Recognition of DJ-1 by a helical minibinder

A methionine in a surface loop offered its flexible, nonpolar side chain at a site on the protein/nucleic acid deglycase DJ-1 of Anaeramoeba flamelloides. A 66-residue minibinder lay across this site with its second and third helices.

Target sequence: MSKKAFILLAEGFEDVEAMTPLDVLNRAGVDVKTVSITESYEVVSTSKMTYKTHLLLKDVLEEEIQLLVLPGGMPGTTNIAASEMCVDYIKAIHKKGILIAAICAAPGYVLAEACGLLKGVKACGYPGTEVKIKENGGIPLEEPVVVDKNFITSRSPGTAMIFAYTIVKEFVSEEKAKELKGGMLMNF

Starting binder: DAFDLLDEVDEDDLTEEERDALYLLDQMRAYYQDSDNEKAKRLAQRYIAEFYREAQARAAEERRRQ

In silico complex, binder last:
């Protein structure tokens, strides 16, 4: 049976950071769905593209998943952090020990500050936002991707591919990750 | 208005890391400046104000050491 994953999409999400893990996880055989945090299936990205998501978060709060992915983007990250429903959902997912992957501004502003989940956790994020990791008890590292405890964190659209690779490695297998790295000509 | 603080930044005084963060904060300002989502707008304003204060303090400390 396929493992199930959600990618949360807020207004102003970063296209590359969301679509890269969506594409790579699909190739890995993961049952991955995009999930709007709003009342609408239509979500506008930072590139001003309108995406129709698979689901609405309000409709699937009780659905079992094994991976949650938080893309970055401004204002996408701020819209997640300001949503009581999203913050409560992320905390509930963490309490279940479910793997959480976050990129760019999301590790600092969402996981560390809004949710308080990175205490004692090694993590990274977009340069200049990593201060939020440290201020909230986390351990910021200057690495393109960091795996620690049940968290995978990464830095930017430019690290989105290694972020997705690492998610597949941790969530599916190292063998599948290497297969995709070769097949997609990942450059790292 | 905290959004206006981004206009007070001298980019030549910023580190490369701070210039990268400024890029994201500018995108945030562009979106929220006229937004009716007051909670998210206030959060965005707080992030900008914190960035400004920290960048000012770092730059002032560096000038003191020269």
């Amino acid at each position: 049976m396929s493992k199930k994953a959600f990618i949360l999409l807020a207004e102003g999400f970063e296209d590359v950071e969301a679509m890269t893990p969506l594409d790579v996880l699909n190739r890995a055989g993961v049952d991955v769905k995009t999930v709007s945090i709003t009342e609408s299936y239509e979500v506008v990205s930072t590139s001003k593209m309108t995406y129709k998501t698979h689901l609405l978060l309000k409709d699937v709060l009780e659905e079992e998943i094994q991976l949650l992915v938080l893309p970055g983007g401004m204002p996408g990250t701020t819209n997640i952090a300001a949503s009581e429903m999203c913050v409560d959902y992320i905390k509930a997912i963490h309490k279940k020990g479910i793997l959480i992957a976050a990129i760019c501004a999301a590790p600092g502003y969402v996981l560390a500050e809004a949710c308080g989940l990175l205490k004692g956790v090694k993590a990274c994020g977009y340069p200049g936002t990593e201060v939020k990791i440290k201020e909230n008890g986390g351990i910021p590292l200057e690495e393109p991707v960091v795996v620690d405890k049940n968290f995978i964190t990464s830095r930017s659209p430019g690290t989105a591919m290694i972020f997705a690779y690492t998610i597949v490695k941790e969530f599916v297998s190292e063998e599948k990750a290497k297969e995709l790295k070769g097949g997609m000509l990942m450059n790292f | 208005d905290a959004f206006d603080l981004l206009d007070e930044v001298d980019e030549d005084d910023l580190t490369e890391e701070e210039r990268d963060a400024l890029y994201l904060l500018d995108q945030m300002r562009a979106y929220y400046q006229d937004s009716d989502n007051e909670k998210a707008k206030r959060l965005a304003q707080r992030y900008i104000a914190e960035f400004y204060r920290e960048a000012q303090a770092r730059a002032a400390e560096e000038r003191r050491r020269q």

All structures and binding effects were computed, and none was tested by experiment.

Binder helix 2 initially covered target Met74, Pro75 and the loop from Tyr126 to Gly128. Helix 3 ran from target Thr78 and Ala82 toward the charged Glu113, Lys132 and Glu135. Each variant was a mutant of the current lead, the best binder so far, and its mutations were kept only if predicted binding improved.

Leu24→Met with Ala40→Arg reduced predicted binding. In helix 2, Leu24 had rested on target Tyr126, while Ala40 in helix 3 grazed target Thr78, Asn79 and Ala82. The variant could not be placed reliably, leaving its contacts unknown.

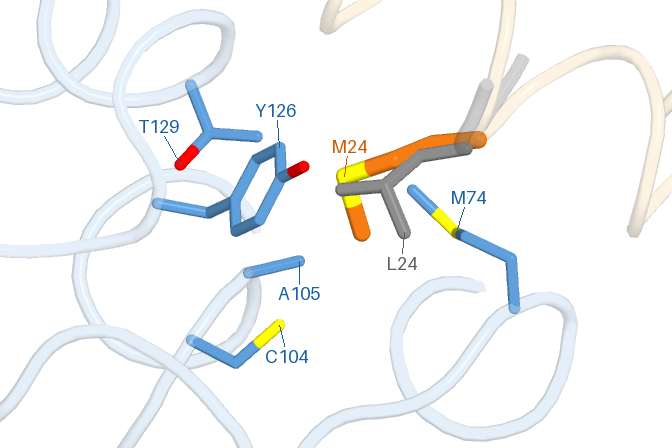
Leu24→Met, with the old side chain gray, the new one orange, and target residues including Met74 and Tyr126 blue. Each close-up shows one of several predicted models, with close polar atoms joined by dashes; the text goes by what most predictions agree on, which may be fewer bonds.

Asp20→Pro with Glu54→Arg greatly improved predicted binding and became the current lead. Pro20 kept the contact with target Tyr126 and added Pro127. In helix 3, Glu54 had faced the like charge of target Glu135, whereas Arg54 formed a salt bridge with it and lay against Val131. Both charge pairing and added packing plausibly helped.

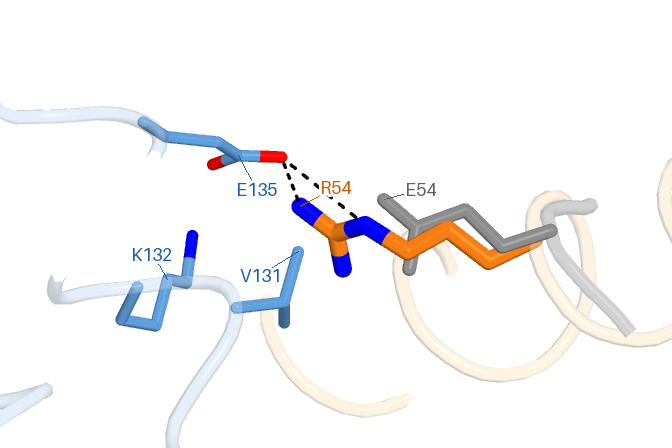
Glu54→Arg beside target Val131, Lys132 and Glu135.

Leu24→Val, Gln27→Leu and Ala40→Ile were together computed to be strongly unfavorable, and gave no dependable model of the complex. Leu24 had spanned target Met74 and Tyr126, perhaps too far for valine, while the other residues had only brushed the target.

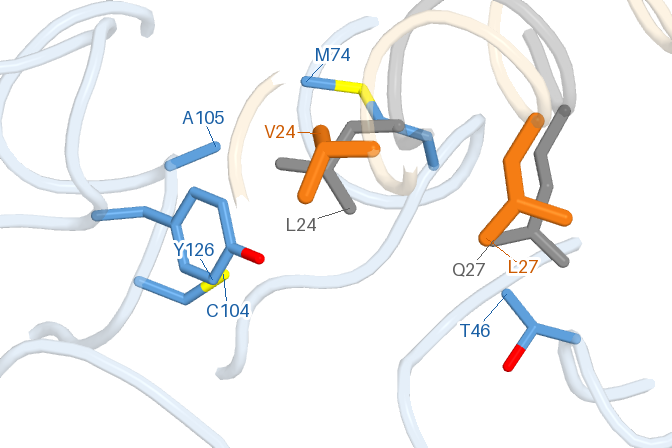
Leu24→Val and Gln27→Leu near target Thr46, Met74 and Tyr126.

With Glu17→Asp and Asn37→Glu, predicted binding was sharply reduced. Asp17 preserved a backbone hydrogen bond to target Gly128, but loop residue 37 lost its faint contact with target Asn79. Binder Tyr32 also left target Thr78, and binder Lys39 lost its hydrogen bond to Ala82, suggesting a disturbance around the binder's loop.

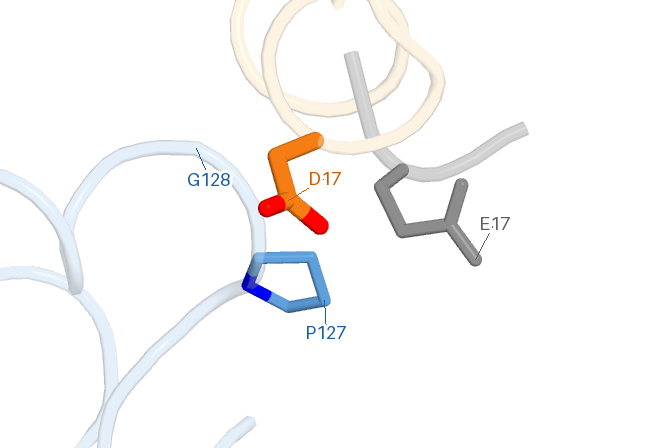
Glu17→Asp beside target Pro127 and Gly128.

Ala40→Leu with Arg46→Glu greatly reduced predicted binding, and the binder's placement became uncertain. Arg46 had formed a salt bridge with target Glu113, which glutamate would be expected to repel. Leucine may also have been too bulky at position 40.

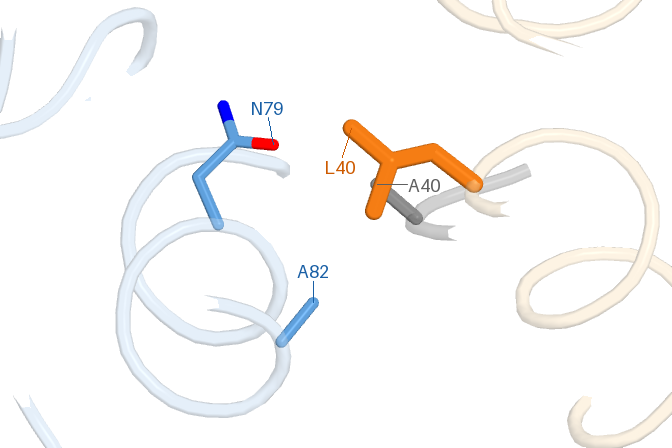
Ala40→Leu near target Asn79 and Ala82.

The combination of Pro20→Lys, Met28→Ala and Tyr47→His was computed to be highly unfavorable. Lys20 retained proline's partners, but Ala28 exchanged target Thr78 for Pro75. His47 kept target Thr78 while losing Met74 and Tyr109. The smaller side chains probably filled the central interface less well.

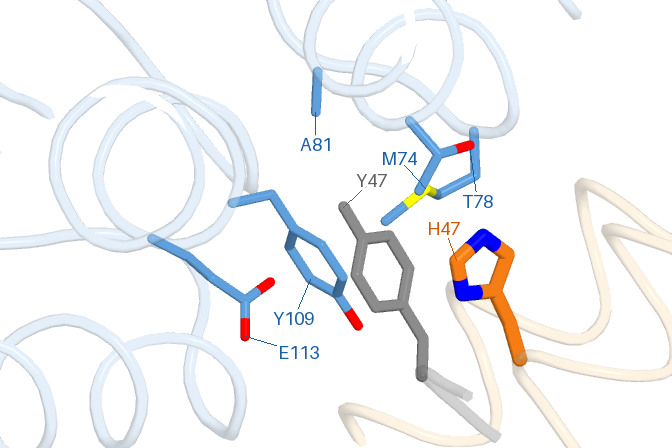
Tyr47→His among target residues including Met74, Thr78 and Tyr109.

Tyr47→Phe and Glu50→Lys together reduced predicted binding severely. No trustworthy complex emerged, but the lysine replaced a salt-bridge partner of target Lys132 with a like charge. Any cost of removing the tyrosine hydroxyl could not be separated from this reversal.

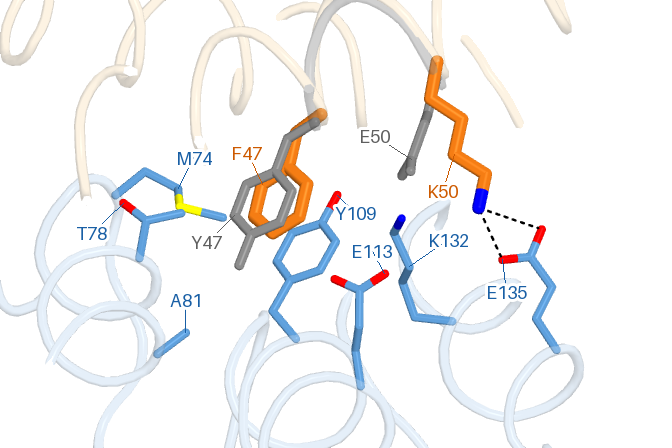
Tyr47→Phe and Glu50→Lys near target Tyr109, Glu113 and Lys132.

Glu17→Asp, Pro20→His and Lys41→Arg improved predicted binding, and all entered the current lead. Asp17 traded the hydrogen bond to target Gly128 for packing against Pro127, the His20 ring lay on target Tyr126 and Pro127, and Arg41 made no lasting contact. Binder Met28 gained target Pro75, and binder Tyr31 gained target Glu11. Asp17 had also appeared in an unfavorable variant, so the accompanying mutations evidently mattered.

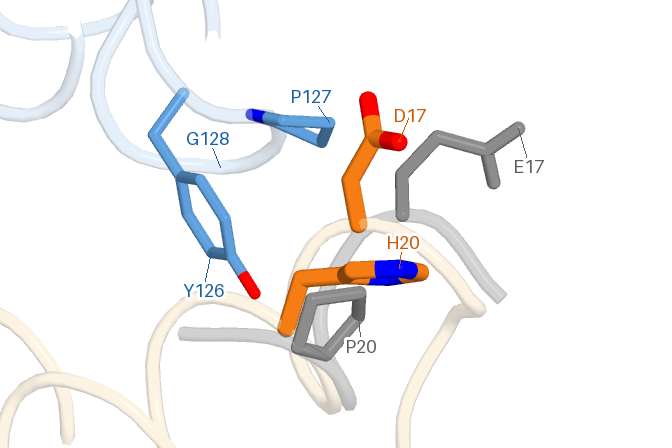
Glu17→Asp and Pro20→His along target Tyr126, Pro127 and Gly128.

Ala21→Leu with Ala40→Gly was computed to be favorable and was carried forward. Leu21 met target Gly128 as alanine had, and Gly40 remained marginal. Elsewhere, binder Leu25 reached target Met74, and binder Tyr32 gained a hydrogen bond to the backbone of target Asn79, suggesting that the helices had settled more snugly.

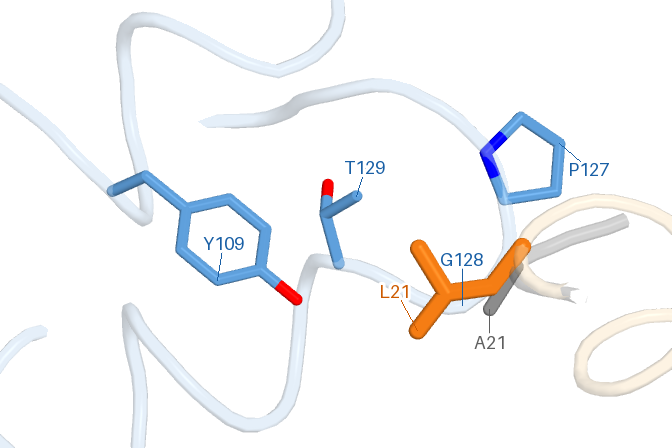
Ala21→Leu near target Tyr109, Pro127, Gly128 and Thr129.

After Asp17→Leu and Gly40→His, predicted binding was much reduced. Leu17 still touched target Pro127, and His40 pressed against target Ala82. Despite new hydrogen bonds elsewhere, binder Leu25, Met28 and Leu43 lost target Met74, Pro75 and Thr78, respectively. Bulk at position 40 may have displaced the helices.

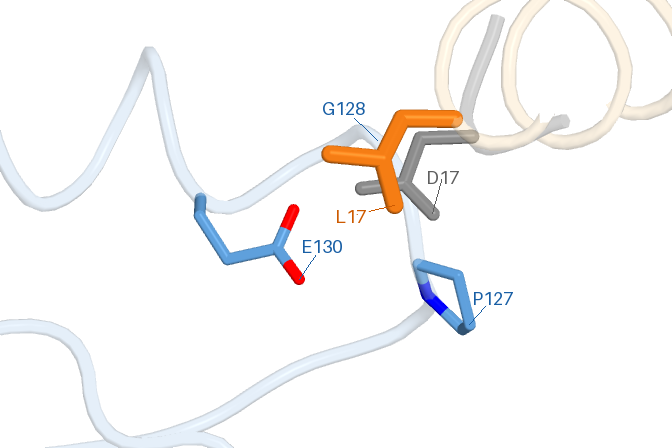
Asp17→Leu beside target Pro127, Gly128 and Glu130.

A variant bearing Gln27→Ala, Arg46→Asn and Arg54→Met was computed to be strongly unfavorable. Position 27 stayed peripheral, but the neutral replacements in helix 3 gave up the salt bridges to target Glu113 and Glu135, a likely cost. Helix 2 lost packing as well.

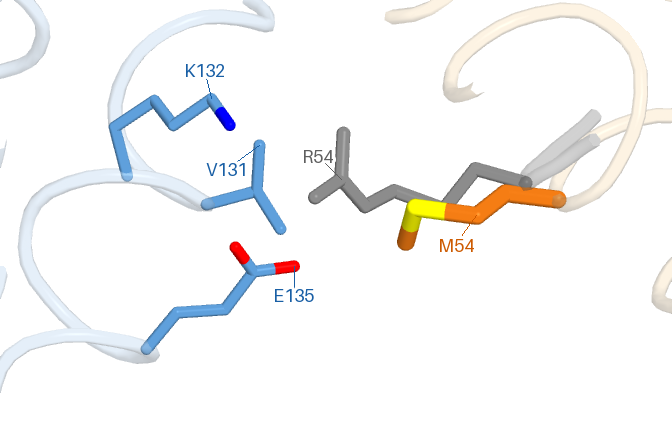
Arg54→Met near target Val131, Lys132 and Glu135.

Tyr32→Arg with Ala44→Val sharply reduced predicted binding. Tyr32 had lain against target Pro75 and Thr78 while hydrogen bonding to Asn79, but arginine found no stable partner. Closer contact between Val44 and target Thr78 apparently could not compensate.

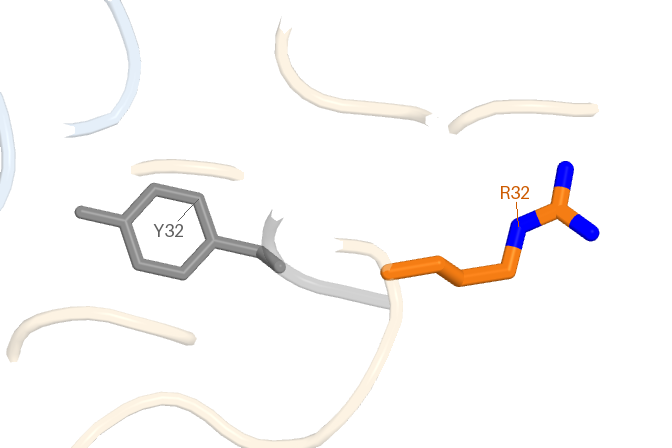
Tyr32→Arg, with the old binder overlaid on the new pose and no target residue near enough to draw.

For Leu24→Phe, Lys39→Thr and Tyr47→Leu, the computed effect was highly unfavorable. Phe24 added target Cys104, Ala105 and Thr129 to its neighbors, and Thr39 stayed on target Ala82. Leu47, however, kept only target Tyr109, losing Met74 and Thr78, and binder Leu25 also left Met74. These losses may have outweighed the new aromatic packing.

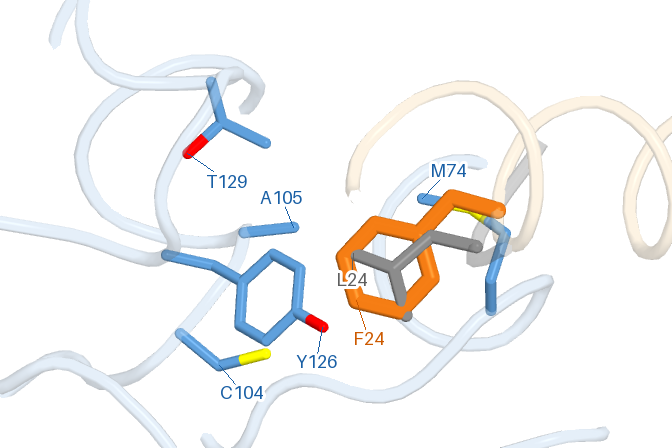
Leu24→Phe among target Met74, Cys104, Ala105, Tyr126 and Thr129.

Tyr23→Glu with Met28→Val greatly reduced predicted binding. Position 23 only skimmed target Tyr126 in either form. Val28 held target Met74 but lost Pro75 and Thr78, consistent with a short, branched side chain lacking methionine's reach.

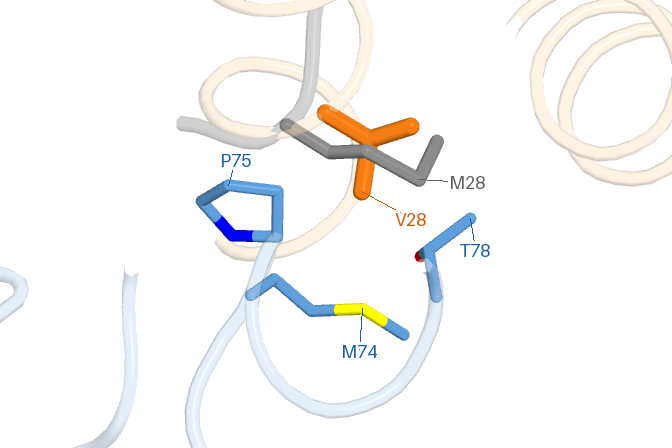
Met28→Val beside target Met74, Pro75 and Thr78.

Pairing His20→Val with Tyr32→Trp was computed to be very unfavorable. Val20 maintained contact with target Tyr126 and Pro127. Trp32 covered target Pro75, Thr78 and Asn79 but lacked tyrosine's hydrogen bonds to Asn79, suggesting that an aromatic ring alone was insufficient.

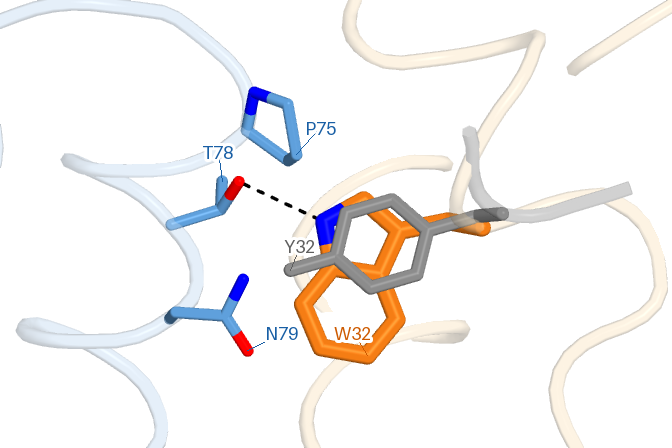
Tyr32→Trp beside target Pro75, Thr78 and Asn79.

Asp17→Asn, Leu25→Val and Tyr31→Leu left predicted binding much reduced. Asn17 shifted from target Pro127 to Gly128, Val25 fell short of target Met74, and Leu31 kept target Pro75 but lost target Glu11. Binder Tyr32 also lost some contacts, so the damage may have been distributed.

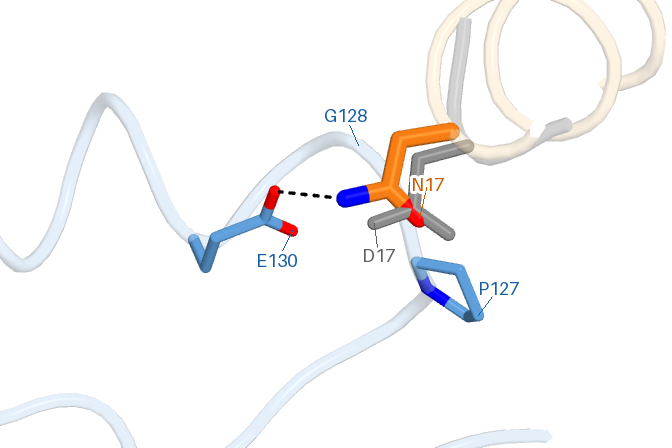
Asp17→Asn near target Pro127, Gly128 and Glu130.

The best design overall carried Glu17→Asp, Asp20→His, Ala21→Leu, Ala40→Gly, Lys41→Arg and Glu54→Arg. Its interface was modeled with confidence, and its predicted binding was greatly improved over the start.

Final binder: DAFDLLDEVDEDDLTEDERHLLYLLDQMRAYYQDSDNEKGRRLAQRYIAEFYRRAQARAAEERRRQ

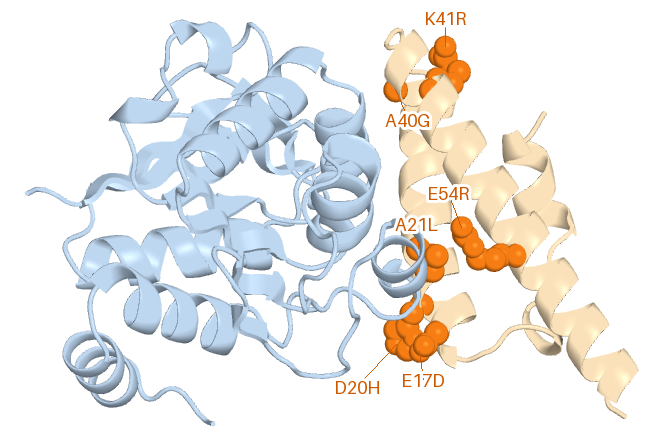
The final complex, with the target pale blue, the binder pale orange, and side chains that differ from the start as orange spheres.

The predictions favored a binder that covered target Met74, Pro75 and Thr78 with nonpolar and aromatic side chains: Leu24, Leu25, Met28, Tyr31, Leu43 and Tyr47, together with Tyr32, which also hydrogen bonded to target Asn79. Binder His20 and Leu21 suited the loop from target Tyr126 to Gly128. Along helix 3, the preferred charges were complementary, with Arg46, Glu50 and Arg54 opposite target Glu113, Lys132 and Glu135. Because mutations always came in groups, each positional preference remained an inference. On that basis, the predictions favored keeping position 40 small and avoiding shorter central side chains, replacement of Tyr32, or loss of the salt bridges.